Nanobody substitutions against an Rrf2 family protein from Thermonema

Target sequence: MFSKACEYAMRAIVYVATCTMEKRRVAVKEIVEVTGIPEAFASKVMQRLVRAGMVESLRGKKGGFSMSETQLAQSLYEVVALFEGEHYFNSCLLGLPKCSSYKPCPLHHQVVGLRDALKKRLQETSIRQAAEEVSNAGAHLRLEIPARNDEHH

Starting nanobody, numbered sequentially like the target: QVQLQESGGGLVQAGGSLRLSCAASGRTDGILRMAWFRQTPGKEREFVAAINLRLDFPLYADSVKGRLTISRGNAKNTVSLQMNVLKPDDTAVYYCAALDRDGDTSQEYWGQGTQVTVSS

Here is the predicted structure of the unmutated complex.
Amino acid sequence: MFSKACEYAMRAIVYVATCTMEKRRVAVKEIVEVTGIPEAFASKVMQRLVRAGMVESLRGKKGGFSMSETQLAQSLYEVVALFEGEHYFNSCLLGLPKCSSYKPCPLHHQVVGLRDALKKRLQETSIRQAAEEVSNAGAHLRLEIPARNDEHH
Amino acid sequence: QVQLQESGGGLVQAGGSLRLSCAASGRTDGILRMAWFRQTPGKEREFVAAINLRLDFPLYADSVKGRLTISRGNAKNTVSLQMNVLKPDDTAVYYCAALDRDGDTSQEYWGQGTQVTVSS
């Protein structure tokens, strides 16, 4: 549904938000390790988020990424708009080149409601709320959890 | 470089309405978002509502959804918070905030706040 860059950005920004709520900044290396974002893409994704004003970056030894209170109040839809474009939800989700509200394909009316509901849900979900849901559920931002090798339990 | 001025606070009976306004001045070309937060004494500031100024859609805290409405004002870089069916629990200082983008950095600006008091 979304590009890989958009999926990676959603994982990254939600993880940065969890770290911010724990009162710490996070470096790109940790983002890669926790979220499973390919290292080749992680820095580019984070740079794009910073340039868009969605995440803060501090350089130096004590630096890293964090989010202000107003950045935590951004919605997941703003990530989609940045990476997929503002008109992403105006197109046919099936990718049919001639499908439109004016000349609908057989599935147009069946899928337009789902598209609009998804857009609305993303608009209504803050990055803070997404981070809270991830933390409370014990969810992870990658398919496999790396094995722990420390003995602090 | 950005200054925010809230207005419209005051005393209102429970069930009543108020309309808050926030105007941004100074170097405002880079403002991406404006938001309302509120705070009661002894508690942390809580999010109320935000609006993305380019995409022009709102976001609300669950506690205020359906009663409070954020919208753009008539003037550029002005936002309003329409507050309906007010409850004593809505009593707080309401702060306007703006996220400003300048080059490769962003900065968060805050107003001085406006008091809203809801009596029973």

Every structure and binding effect described here is a computational prediction, not a measurement.

1. What effect do F57Y and L59I, both in CDR2, have on the binder's affinity for the target? Predicted affinity decreases, so the starting design remains the template for further substitutions. Y57 keeps the phenylalanine's packing against target S75, Y77, E78 and Q123 and adds hydrogen bonds to S75 and E78. I59 leaves target A73 and gains S75 and T125. These contacts do not explain the decline.

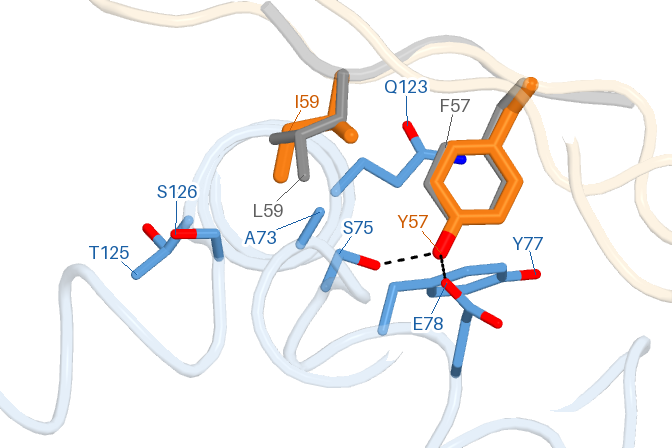
F57Y and L59I near target S75, Y77 and E78, with old side chains gray, new ones orange and target residues blue. Throughout, dashed lines are the polar contacts of just the one model drawn; the description keeps to bonds found in a majority of the models.

2. Does the CDR2 variant L55M/L59V weaken or strengthen association with the target? It greatly weakens the predicted association and is dropped. In the template, L55 lies against target Y77, E78, A81 and E86, and L59 against A73, E124 and S126. The variant cannot be placed reliably, so whether flexible methionine or shorter valine fits poorly is unresolved.

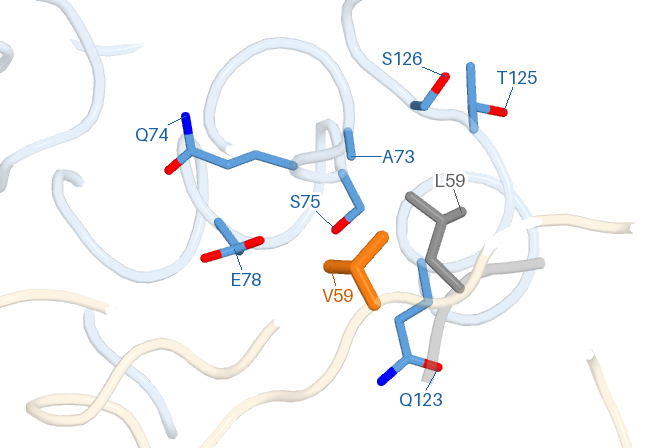
L59V near target A73, S75 and S126.

3. Does L99N, in CDR3, reduce the binder's affinity? No, it raises predicted affinity, and this variant becomes the template. Leucine rests against target Q71, whereas asparagine forms a hydrogen bond with neighboring T70. A small amide plausibly suits this polar stretch of helix better than a hydrocarbon does, even though binder R101 loses its contacts with target R51.

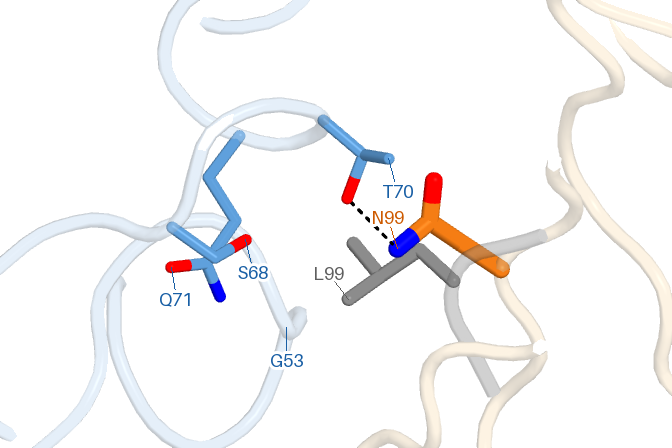
L99N near target T70 and Q71.

4. How does R54S, in CDR2, affect affinity? It has no discernible predicted effect, and the template stays. Arginine forms a salt bridge with target E86, which serine hardly reaches. That bridge may be worth little, as is common for exposed charge pairs, or shifts elsewhere may compensate, including a new hydrogen bond from binder R33 to target Q74.

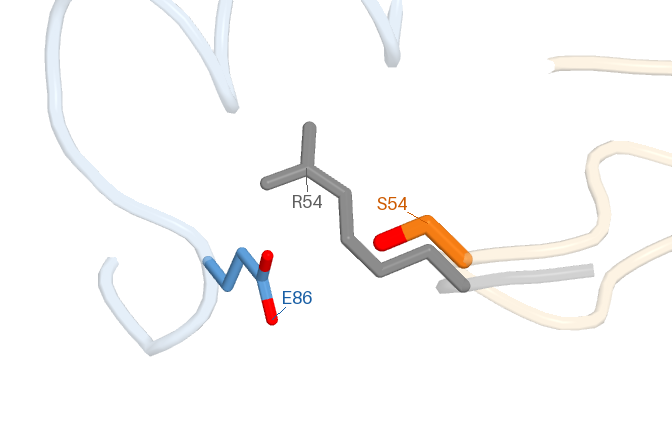
R54S beside target E86.

5. Does combining R33W in CDR1 with R54H weaken or strengthen association? The modelled association is much weaker, with no dependable pose, and the pair is discarded. Binder R33 normally hydrogen-bonds to the backbone of target T70 and A73, lies against Q74 and pairs with E78. Bulky, uncharged tryptophan is unlikely to reproduce that network. Since position 54 tolerates serine, R33W is the likelier cause, though histidine is not tested alone.

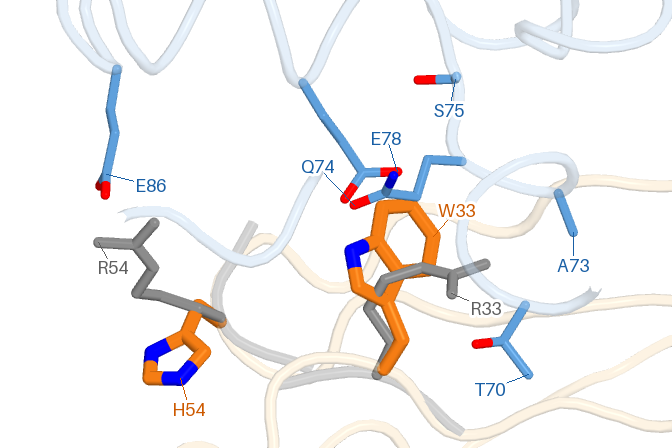
R33W and R54H, laid onto the template's pose, near target Q74, E78 and E86.

6. Does L59I alone reduce affinity? No, predicted affinity stays about level, and the template keeps leucine. Isoleucine preserves the packing against target S75, E124 and S126 and adds T125, so either isomer seems to fit. This points toward F57Y as the liability in variant 1, although the template has since changed.

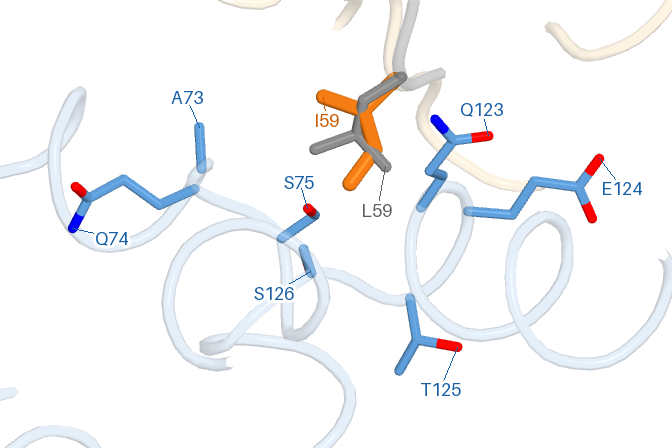
L59I near target S75, E124, T125 and S126.

7. What do R33Q and the CDR3 substitution D104Y do to affinity? Computed affinity falls, and neither is kept. Q33 still touches target Q74 but loses the backbone hydrogen bonds and the E78 salt bridge. Y104 packs against target R51, where aspartate forms a salt bridge. Two charge pairs disappear together, and either loss could matter.

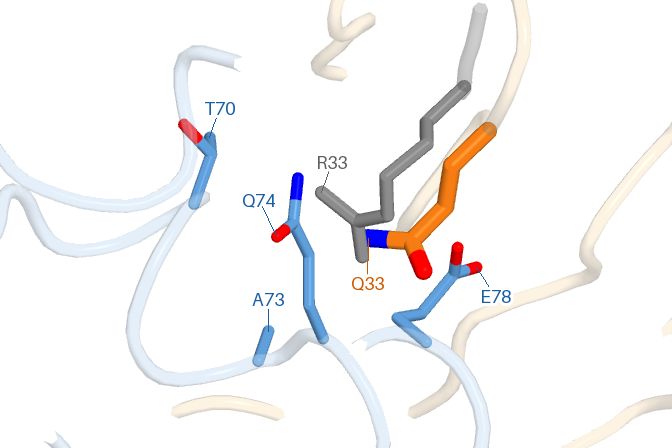
R33Q near target T70, A73, Q74 and E78.

8. Does the CDR3 variant N99L/D104G weaken or strengthen association? It is predicted to weaken it, so the template stands. The restored leucine only grazes target G53 and T70, giving up the hydrogen bond to T70, while glycine has no side chain to pair with target R51. The reversal agrees with variant 3, leaving glycine's share uncertain.

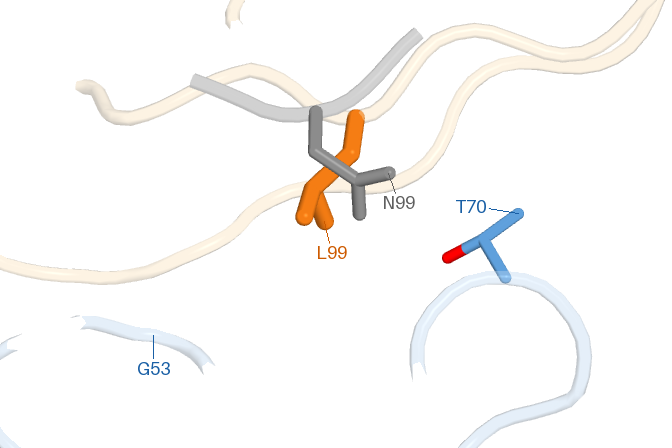
N99L near target G53 and T70.

9. Do R54Y and L59P reduce affinity? Yes, predicted affinity drops sharply, and both are set aside. No trustworthy pose emerges. Tyrosine cannot replace the salt bridge to target E86, but neither can the tolerated serine. Proline is the stronger suspect, since it could distort the binder backbone that presents residue 59 to target S75, E124 and S126.

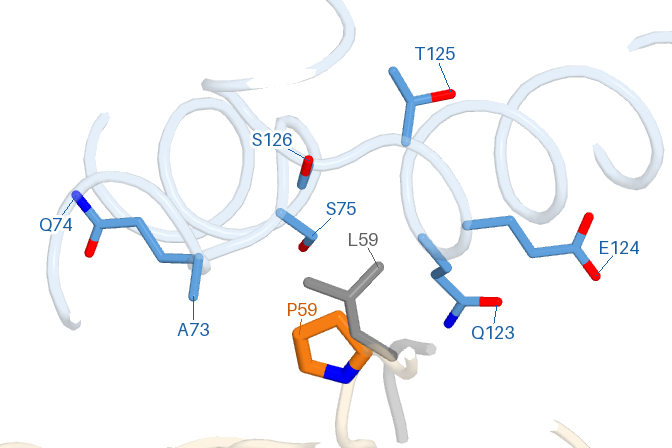
L59P near target S75, E124 and S126.

10. What effect does S106Q, in CDR3, have on affinity? The prediction shows no discernible change, and serine stays. Both side chains rest against target G53, so the longer amide apparently finds nothing more to engage.

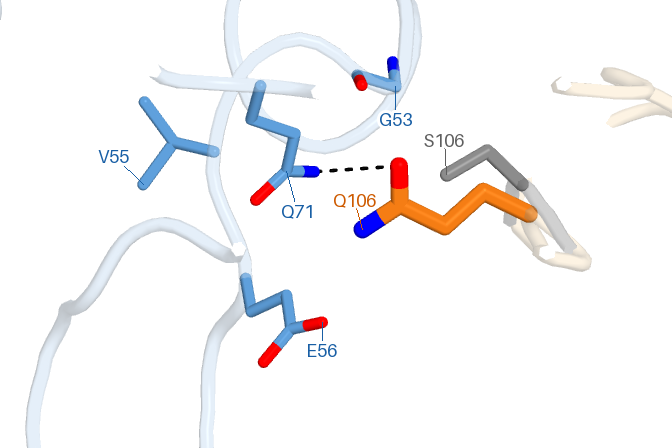
S106Q near target G53, E56 and Q71.

11. Does R33A with D104S weaken or strengthen association? It severely weakens the computed association and is not adopted. The binder has no convincing placement. These short, neutral side chains cannot supply the salt bridges to target E78 and R51. Alanine also lacks the reach that lets glutamine touch target Q74, perhaps explaining a steeper fall than in variant 7.

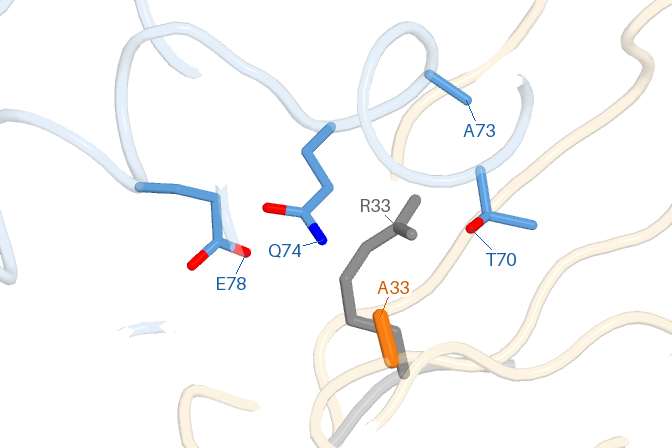
R33A near target T70, A73, Q74 and E78.

12. Do F57H and the CDR3 substitution Q107K reduce affinity? No, they are predicted to raise it, and both enter the template. H57 keeps a ring against target Y77 and Q123, releases S75 and E78, and hydrogen-bonds to the Q123 backbone. A compact polar ring may suit this partly polar site. Residue 107 makes no lasting contact before or after, but lysine could still help through charge, so credit cannot be assigned.

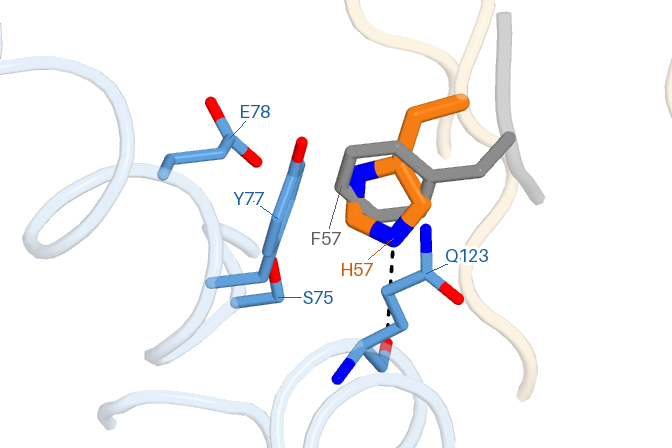
F57H near target S75, Y77, E78 and Q123.

13. How do R54N and L55E affect affinity? Predicted affinity decreases greatly, and the template is retained. N54 loses the salt bridge to target E86. E55 only brushes target Y77, whereas leucine packs against Y77, E78 and E86. Given the tolerance for R54S, the likelier problem is replacing hydrophobic packing with a negative charge near two target glutamates.

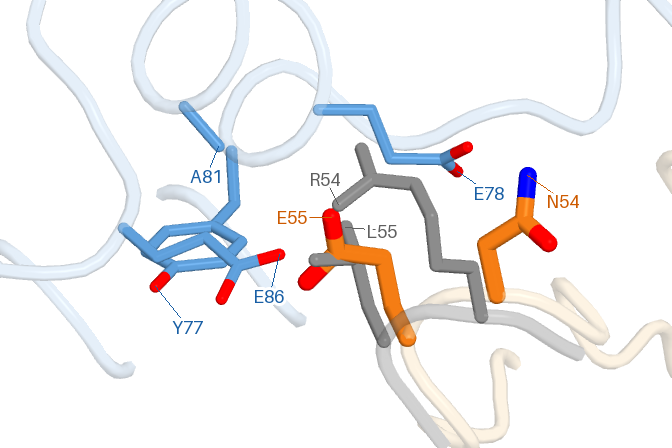
R54N and L55E near target Y77, E78, A81 and E86.

14. Does A97R, at the base of CDR3, weaken or strengthen association? It is expected to weaken it drastically, so alanine remains. Alanine makes only marginal contact with target T70, and the arginine variant yields no reliable pose. A long, charged side chain may crowd the interface or disturb the nanobody's own packing.

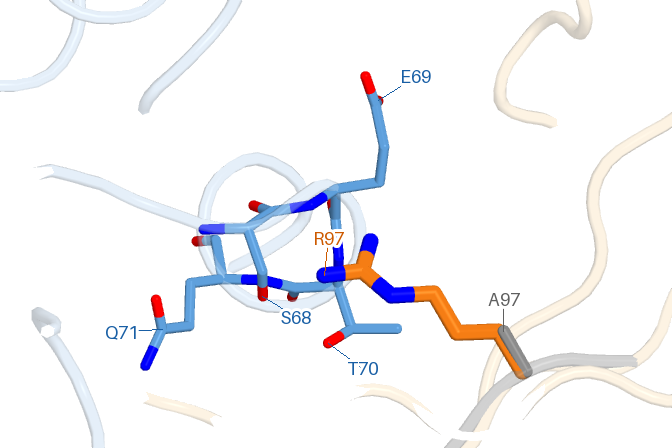
A97R, laid onto the template's pose, near target S68, E69, T70 and Q71.

15. Do R33Q and S106T reduce affinity? Yes, they lower predicted affinity, and the pair is not carried forward. Q33 hydrogen-bonds to the backbone of target A73 but gives up arginine's contacts with T70, Q74 and E78. T106 rests against target G53, losing the hydrogen bond that serine makes to E56 in this template. R33Q also appears in variant 7, which casts suspicion on it.

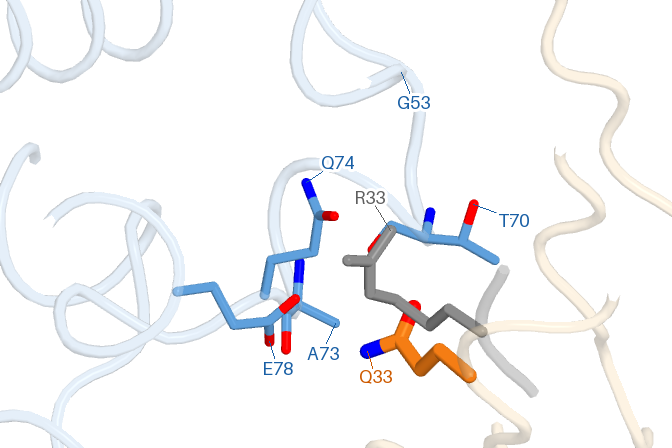
R33Q near target T70, A73, Q74 and E78.

16. What effect do A50Q in CDR2 and A98F in CDR3 have on affinity? Modelled affinity decreases, and both alanines stay. Q50 packs against target A73, which alanine only skims, while F98 remains barely in reach of target T70. Binder L59 loses its A73 contact, and binder L32 and R33 lose packing too, suggesting that the added bulk displaces useful neighbors.

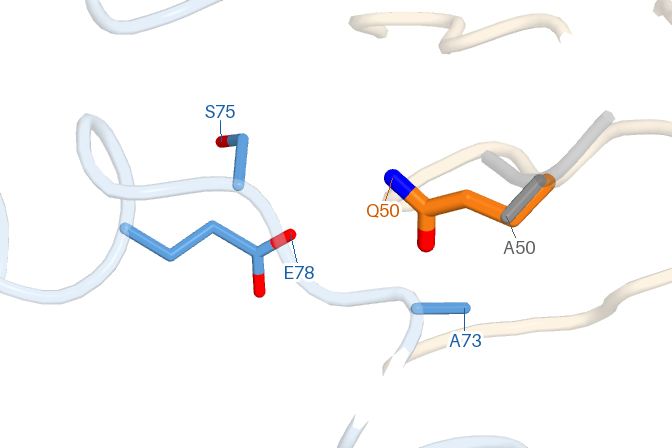
A50Q near target A73, S75 and E78.

17. Does P58K in CDR2, together with S106T, weaken or strengthen association? It strengthens the predicted association, and both join the template. T106 trades the hydrogen bond to target E56 for one to Q71 and packs against G53. K58, like proline, scarcely touches target Q123, but adjacent binder H57 gains packing against target S75 and E78. Removing proline may let CDR2 settle, although neither substitution is isolated.

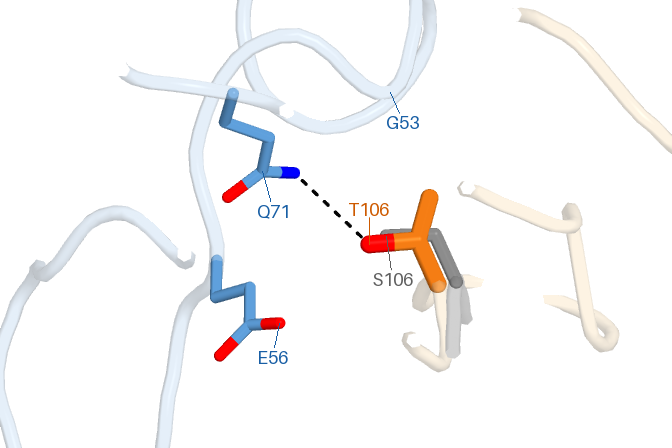
S106T near target G53, E56 and Q71.

Variant 17 is the best design overall. It carries F57H, P58K, L99N, S106T and Q107K, has a confidently modelled interface, and is predicted to bind far better than the start.

Final sequence: QVQLQESGGGLVQAGGSLRLSCAASGRTDGILRMAWFRQTPGKEREFVAAINLRLDHKLYADSVKGRLTISRGNAKNTVSLQMNVLKPDDTAVYYCAANDRDGDTTKEYWGQGTQVTVSS

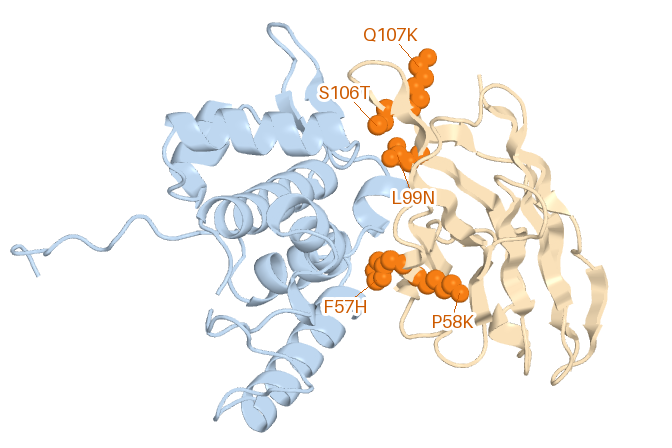
The final complex, with the target pale blue, the binder pale orange and side chains that differ from the start as orange spheres.

What does this target want from a binder? The predictions favor polar side chains facing target S68 through Q74. Binder E108 hydrogen-bonds to S68, E69 and T70, T106 to Q71, and R33 to Q74 and the G53 backbone. Every variant replacing R33 fares worse, though each carries a second substitution. Asparagine is preferred over leucine at binder position 99, even though its hydrogen bond is absent from the final model.

Around target Y77, E78 and their neighbors, the predictions favor leucine at binder position 55, a compact ring such as histidine at 57, and leucine or isoleucine at 59, with N52 hydrogen-bonding to E78. Binder framework residues F37, F47 and W110 supply aromatic packing against target E69 and A73, while binder R101 engages target R51. The salt bridge from binder R54 appears dispensable.

The clearest thing to avoid is arginine at binder position 97. Paired substitutions also argue, less directly, against an acid at 55, proline at 59, added bulk at 50 and 98, and removing the aspartate at 104.